# Shaping a nanobody against BglJ

The target is the DNA-binding transcriptional activator BglJ.

Target sequence: MENRIAKGNVALIEKCVMSSIGMKSLFDAFPDCQYKLHIFPTQSAFQKAMLSTPFSVVIFSLSAMREDRRMGLAYLAELAVNFPRVRRLVIADDDAEARLIDSLSPSPLDGVLSKASSLAQFAGKALFIIEQ

Starting nanobody, numbered sequentially along the chain, as is the target: QVQLQESGGGVVGPGGSLRLACAFSGRIFNNFAIAWFRQTPGEERDFVAAIMLGMPVTSYGDFVEGRFTITRDNAKNTVNLQMNFLKPEDTADYYCAAKDFRDYDYLYDYWGQGTQVTVSS

Here is the predicted structure of the unmutated complex.
Amino acid sequence: MENRIAKGNVALIEKCVMSSIGMKSLFDAFPDCQYKLHIFPTQSAFQKAMLSTPFSVVIFSLSAMREDRRMGLAYLAELAVNFPRVRRLVIADDDAEARLIDSLSPSPLDGVLSKASSLAQFAGKALFIIEQ
Amino acid sequence: QVQLQESGGGVVGPGGSLRLACAFSGRIFNNFAIAWFRQTPGEERDFVAAIMLGMPVTSYGDFVEGRFTITRDNAKNTVNLQMNFLKPEDTADYYCAAKDFRDYDYLYDYWGQGTQVTVSS
């Protein structure tokens, strides 16, 4: 985001370098995007950044959640209580996982994305969730 | 309805220590962060340290270099800043501030009156 007014900051919690590059490339493919992407390898790094940066959205990769028990559903519920204006999204590895997670009720999530979606489907769903 | 009052400032020699306290009251909940900022005349405010009230998360400005420690005292409703190995460049007005994560803009909107720290002679 050069000199334009940003709509918000987006956090991605992702340890996998290739997934991080892919998500960065997706954000770069939308030159009109008014959201700035910040990538954190851990929830601890993200939490420290919240003390100085106002985030609109946090996105958790499902693989990072599996690797760190502290990033489970209980953690997401805690974020919802403590930071109610930060939208919580998960990126699932495929559409089947995304649908399973999306079917939870009640859910601590504001949305679920799938890595298996086409670029257009992914971007459209992500923007719809982020802008609600 | 949110009130912040700093105390503990004063004059100390180089290498000395001071402990600042920020007493907070009013409608402050676990959705808040409390921070310390400092300012010298003619300069912009510098971020010193912050602590979340609802989670065990702290952050420090780069210039702190391990010399300061921010802690919370739940019994006294204070946030303390222990400042060690003080240098003349730490001389400033120190302000306590609060951020409410429920607010739309996530800015530090609540400020105390400040307390002067002078490191000299």

All the structures and binding effects here are computed, not measured.

## CDR2 and CDR3 along the target's helix and loops

We begin with A50Y+R102S in the binder. In CDR2, A50 rests against the target's L51, while R102 in CDR3 lies on target P84 and hydrogen-bonds through its backbone to R85. Predicted affinity is sharply reduced, so we keep the starting design. No reliable bound arrangement emerges. Tyrosine may be too large for alanine's space, but either mutation could be responsible.

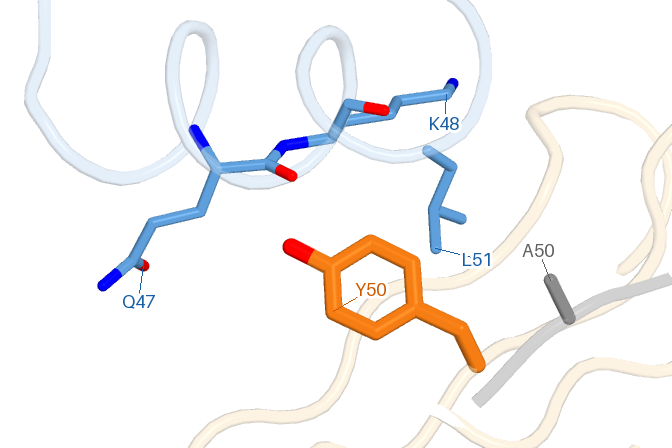
A50Y near target Q47, K48 and L51, with the old side chain gray, the new one orange and target residues blue. Dashes in these pictures mark polar contacts in a single prediction; only those that persist from model to model count as bonds in the text.

Next comes Y104E+Y106L in CDR3. Both tyrosines lie against target R85, and Y106 also touches P54 and V86 and hydrogen-bonds to the R85 and V86 backbone. Adding this pair should make binding tighter, and it becomes the best design so far. L106 keeps P54 and R85 without those bonds, and E104 only grazes R85. Elsewhere, binder S59 gains a hydrogen bond to the target's K48 backbone. Glutamate's charge may suit the arginine, though this step cannot separate the two mutations.

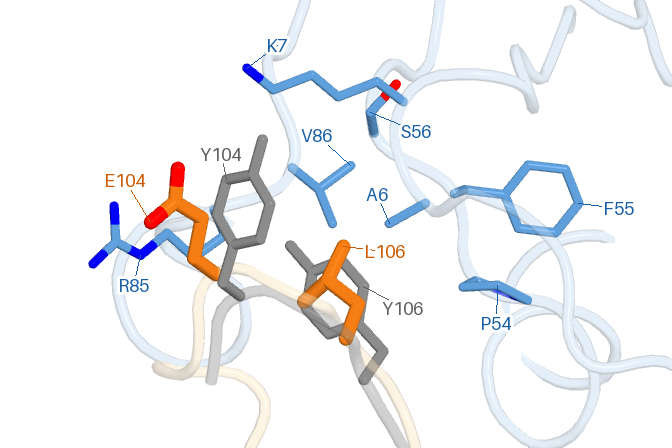
Y104E+Y106L beside target P54, R85 and V86.

From there we try V57E+L106I. V57 in CDR2 sits on the target's helix at Q47, K48 and L51, and L106 on its P54 and R85. The predicted consequence for complex formation is a large loss, with no dependable pose to inspect. Burying a charge at 57 could be costly, as could isoleucine's different branching at 106.

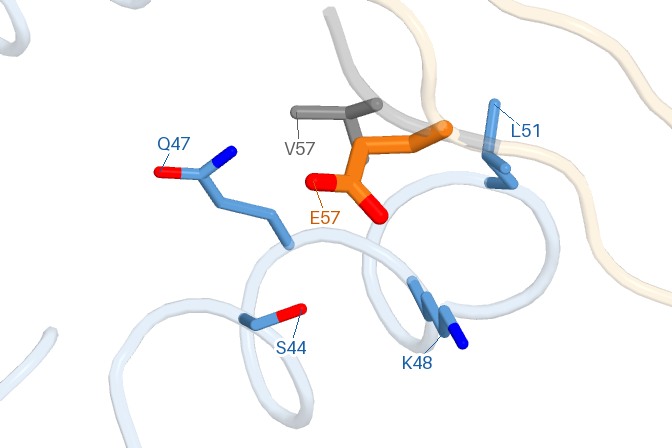
V57E among target Q47, K48 and L51.

Now consider S59E+L107T. Binder S59 touches target K48 and L51 and bonds to the K48 backbone, while L107 brushes target R4 and P54. The pair renders the binder less potent at binding in the model. E59 retains only L51, T107 has no lasting contact, and the binder's framework residue F47 leaves target S52. A nearby lysine, it seems, does not guarantee that a glutamate will help.

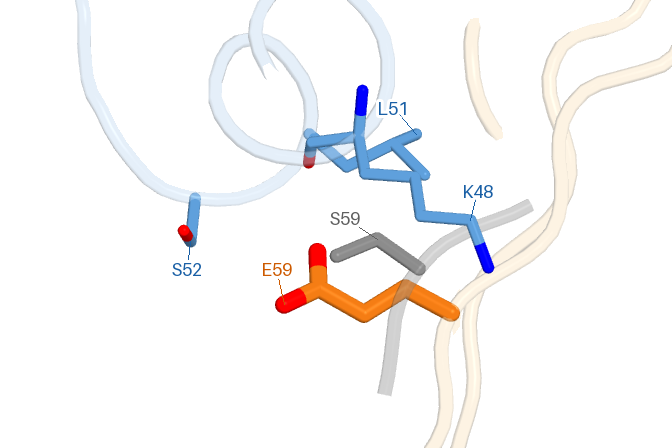
S59E next to target K48, L51 and S52.

The following step is T58F+L106S. Binder T58 skims target K48 and L51, and L106 lies on P54 and R85. These substitutions are roughly neutral for predicted affinity, so we leave them behind. F58 stays peripheral, and S106 just reaches P54. Leucine's packing may be dispensable, unless the phenylalanine compensates.

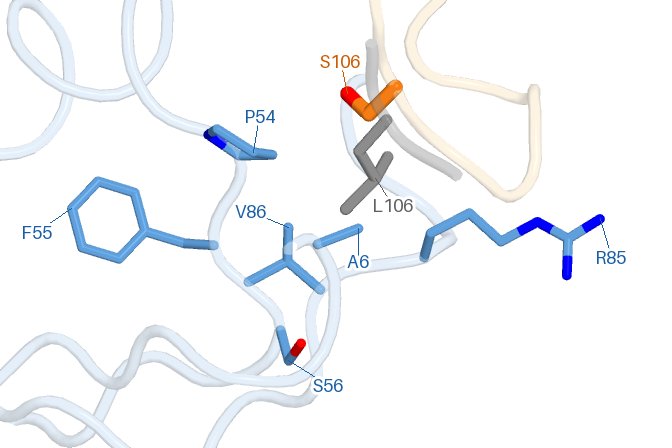
L106S near target P54, R85 and V86.

In I51T+S59L, we change a CDR2 isoleucine that hardly meets target L51, along with the serine bonded to the target's K48 backbone. Computed affinity falls steeply, and the complex has no trustworthy pose. Leucine cannot make serine's hydrogen bond and may crowd the helix, while threonine might weaken the binder's own packing.

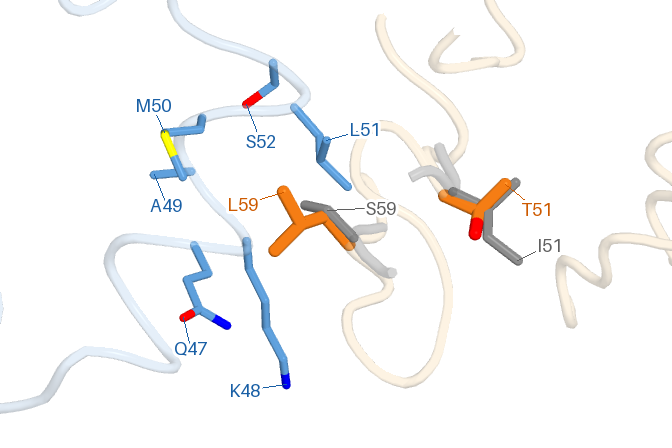
I51T+S59L laid onto the earlier design's pose, near target K48, M50 and L51.

R102Y comes alone, replacing the arginine that lies on target P84 and bonds through its backbone to R85. Adding it should make binding weaker. Y102 meets target F83 and R85 and bonds to the R85 backbone, but the pose shifts, and binder N31 loses its bonds to the V81 and N82 backbone. The ring seems to be accommodated at the expense of contacts elsewhere.

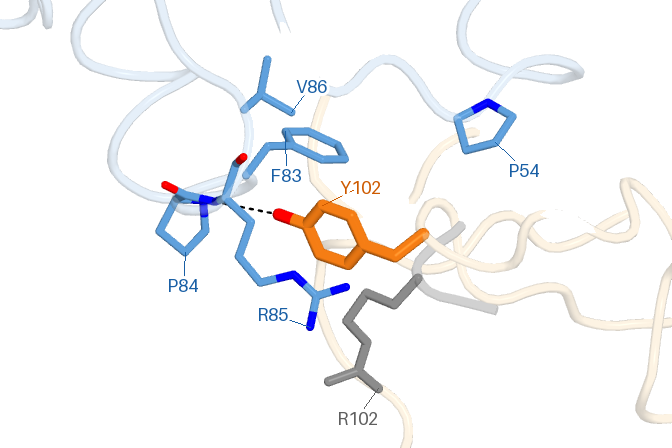
R102Y near target F83, P84 and R85, with the old binder laid onto the new pose.

## The CDR2 tip and the supporting loops

M55Q changes a CDR2 methionine resting on target N82 and F83. The modelled effect on complex formation is a gain, and we carry it forward. Q55 touches target Q47, N82 and F83 only lightly, while binder M52 picks up Q47 and M50. A polar residue may suit this edge and let its neighbor settle against the helix.

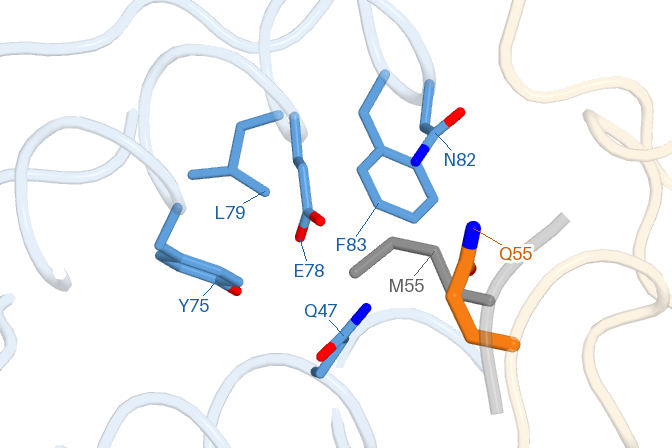
M55Q among target Q47, N82 and F83.

We then try Q55H+V57N, changing that lightly engaged glutamine and the valine on target Q47 and K48. The pair renders the binder far less potent in the prediction. Yet H55 hydrogen-bonds to target N82, and N57 to the Q47 backbone. Binder M52, meanwhile, loses Q47 and M50. The new bonds may not repay the lost packing and the cost of stripping water from polar groups.

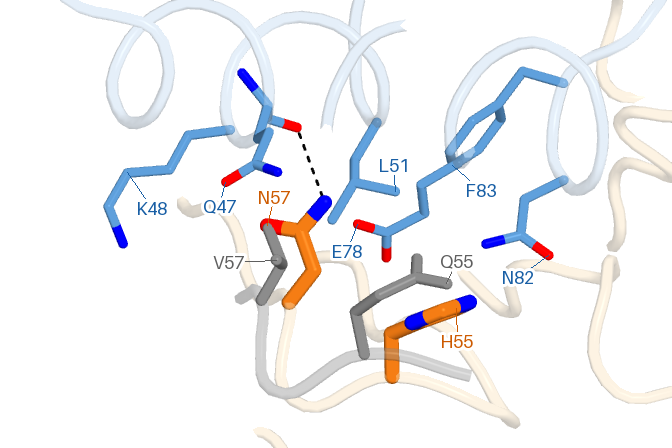
Q55H+V57N beside target Q47, L51 and N82.

F29S+D100N alters one residue in CDR1 and one in CDR3, neither in regular contact with the target. These substitutions enhance predicted affinity and join the best design so far. The new residues also stay off the target, but binder R102 gains a bond to the target's V81 backbone as N31 loses one to N82. The effect is presumably indirect, through loop shape or charge, and we cannot assign it to either mutation.

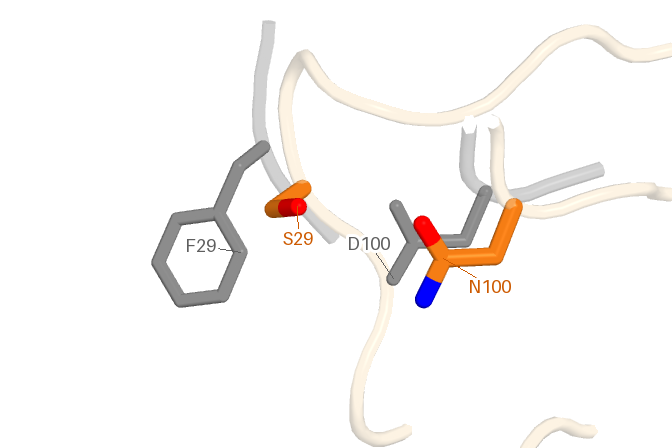
F29S+D100N, with no target residue close enough to be drawn.

## CDR3 and the central contact patch

E104L replaces the glutamate that by now rests against target R85. Expected affinity is greatly reduced. L104 still touches R85, although binder L106 loses target P54. Since this mutation comes alone, it suggests that a negative charge beside the arginine offers something nonpolar contact cannot.

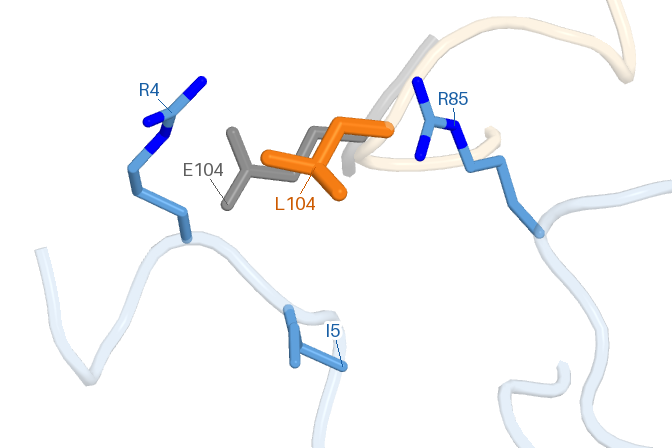
E104L near target R4, I5 and R85.

With K99L, we change a CDR3 lysine that hydrogen-bonds to the target's M50 backbone. Binding should be about the same, and the lysine stays. L99 makes only faint contact with M50. Perhaps the bond earns little more than it costs to pull lysine out of water.

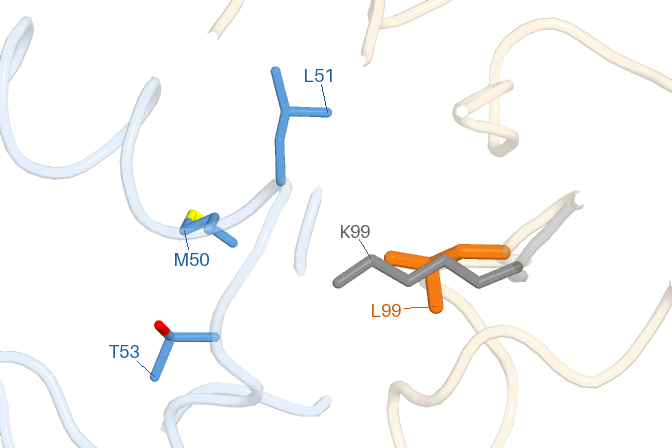
K99L beside target M50, L51 and T53.

Next is A33V+S59Y. A33 in CDR1 just reaches target L51, and S59 lies against K48 and L51. The computed consequence is a large loss in complex formation, with no convincing pose. Both side chains grow near the same target leucine, so crowding is a plausible cause.

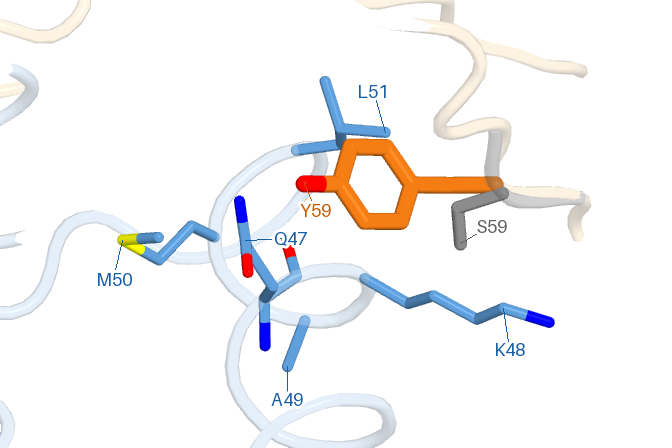
S59Y laid onto the earlier design's pose, near target Q47, K48 and L51.

L106Y restores the original tyrosine where leucine lies on target P54 and R85. It renders the binder less potent in the model. Y106 keeps both contacts and adds a bond to the R85 backbone, so the contacts do not explain the decline. The result does suggest that Y106L contributed to the earlier paired gain.

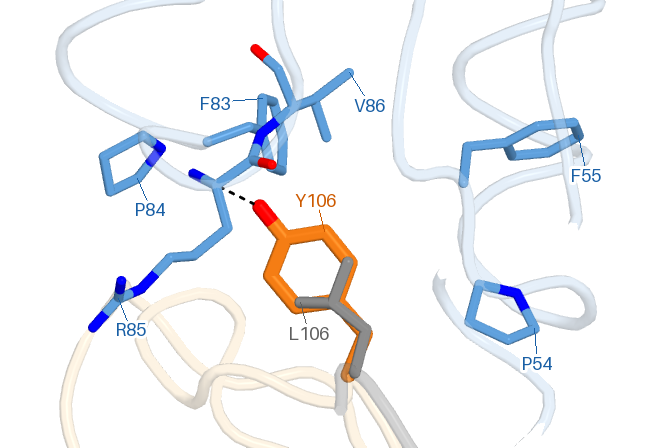
L106Y among target P54, R85 and V86.

D105F changes a CDR3 aspartate that only brushes target P54. The substitution is essentially neutral for predicted affinity and is not kept. F105 leans on target R4, a peripheral contact that appears to add little.

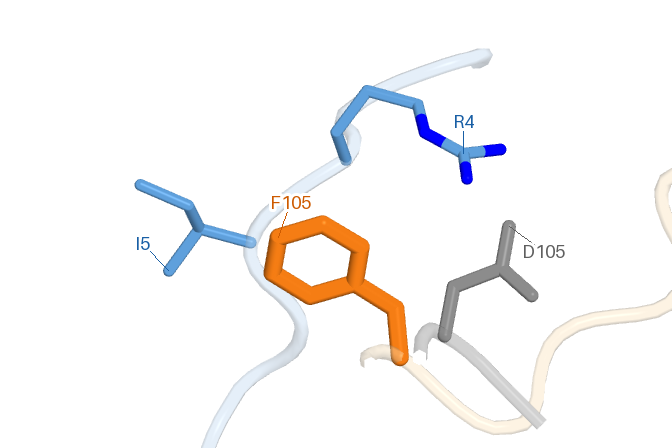
D105F near target R4 and I5.

We move to R102Q+D103G. Binder R102 bonds to the target's V81 backbone and lies on P84, while D103 grazes R85. Modelled affinity is about unchanged, and the best design so far stands. Q102 preserves both of arginine's contacts, and the G103 backbone bonds to R85. Position 102 may therefore need a flexible polar chain more than a positive charge.

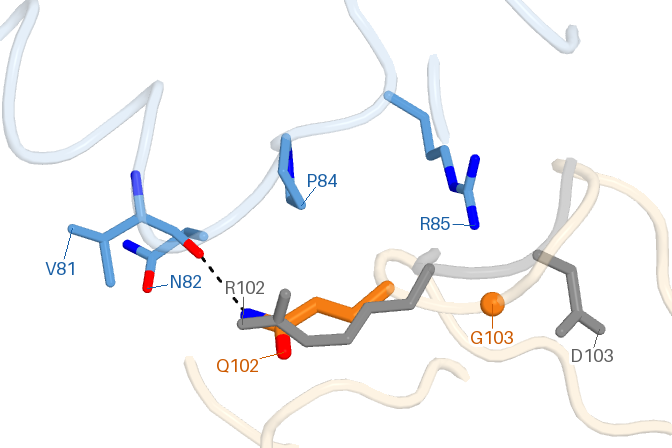
R102Q+D103G beside target V81, P84 and R85.

Q55L+F101L changes two binder residues near target F83: Q55 touches it lightly, and F101 in CDR3 sits against it. Adding the pair should make binding much weaker. No credible pose results. Losing the contact between aromatic rings could be responsible, as could making position 55 nonpolar again.

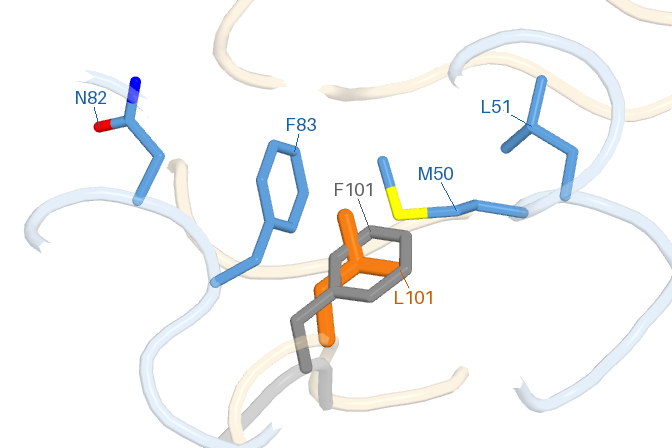
F101L laid onto the earlier design's pose, near target M50, L51 and F83.

I51W+F101N replaces the binder isoleucine that skims target L51 and the phenylalanine on target F83. The predicted effect on complex formation is a heavy loss. W51 makes no sustained contact, N101 still touches F83, and binder L106 loses target R85. Asparagine may be a poor partner for the ring, or tryptophan may distort CDR2.

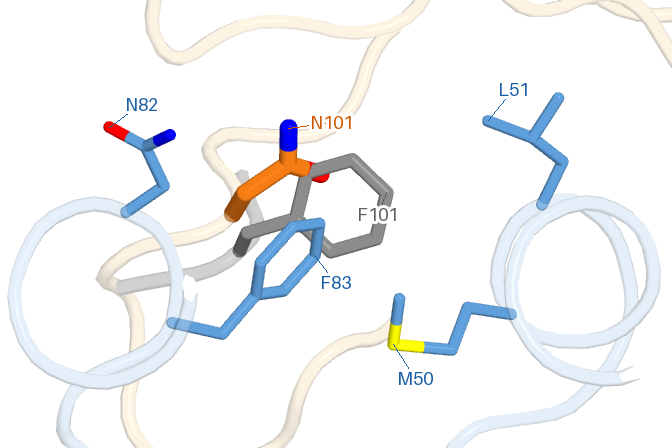
F101N among target M50, L51 and F83.

## What this target wants from a binder

The best design overall carries F29S+M55Q+D100N+Y104E+Y106L. It is predicted to bind far better than the start, with moderate confidence in the modelled interface.

Its sequence: QVQLQESGGGVVGPGGSLRLACAFSGRISNNFAIAWFRQTPGEERDFVAAIMLGQPVTSYGDFVEGRFTITRDNAKNTVNLQMNFLKPEDTADYYCAAKNFRDEDLLYDYWGQGTQVTVSS

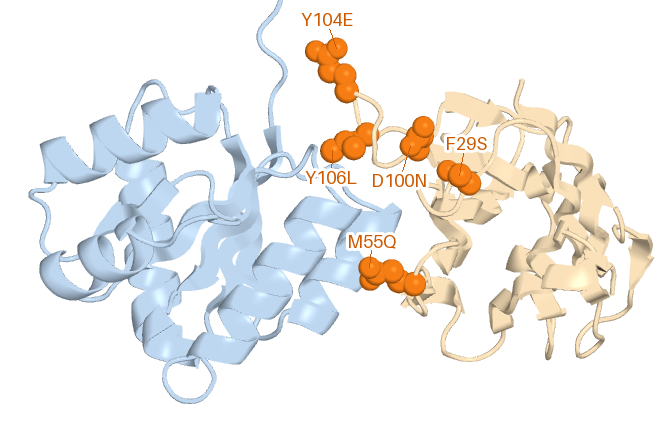
The whole final complex, with the target pale blue, the binder pale orange and side chains that differ from the start as orange spheres.

The predictions favor covering the target's helical stretch around Q47, K48, M50 and L51 with binder F47, A50, M52, V57 and S59, while K99 and Y108 bond to its backbone. That suggests small residues at 50 and 59, a nonpolar one at 57, and an aromatic ring at 101 against target F83. Every variant changing 50, 57, 59 or 101 fares worse, though always with a second mutation, so these preferences are tentative. The bond from K99 appears dispensable.

Around target P54, P84 and R85, the predictions favor glutamate over leucine at binder position 104, leucine over tyrosine at 106, and a flexible polar residue at 102. They also prefer glutamine to methionine at 55, and the pairing of S29 with N100 away from the target. They argue against adding bulk beside target L51, putting tyrosine at binder position 102, or trading close packing for extra hydrogen bonds.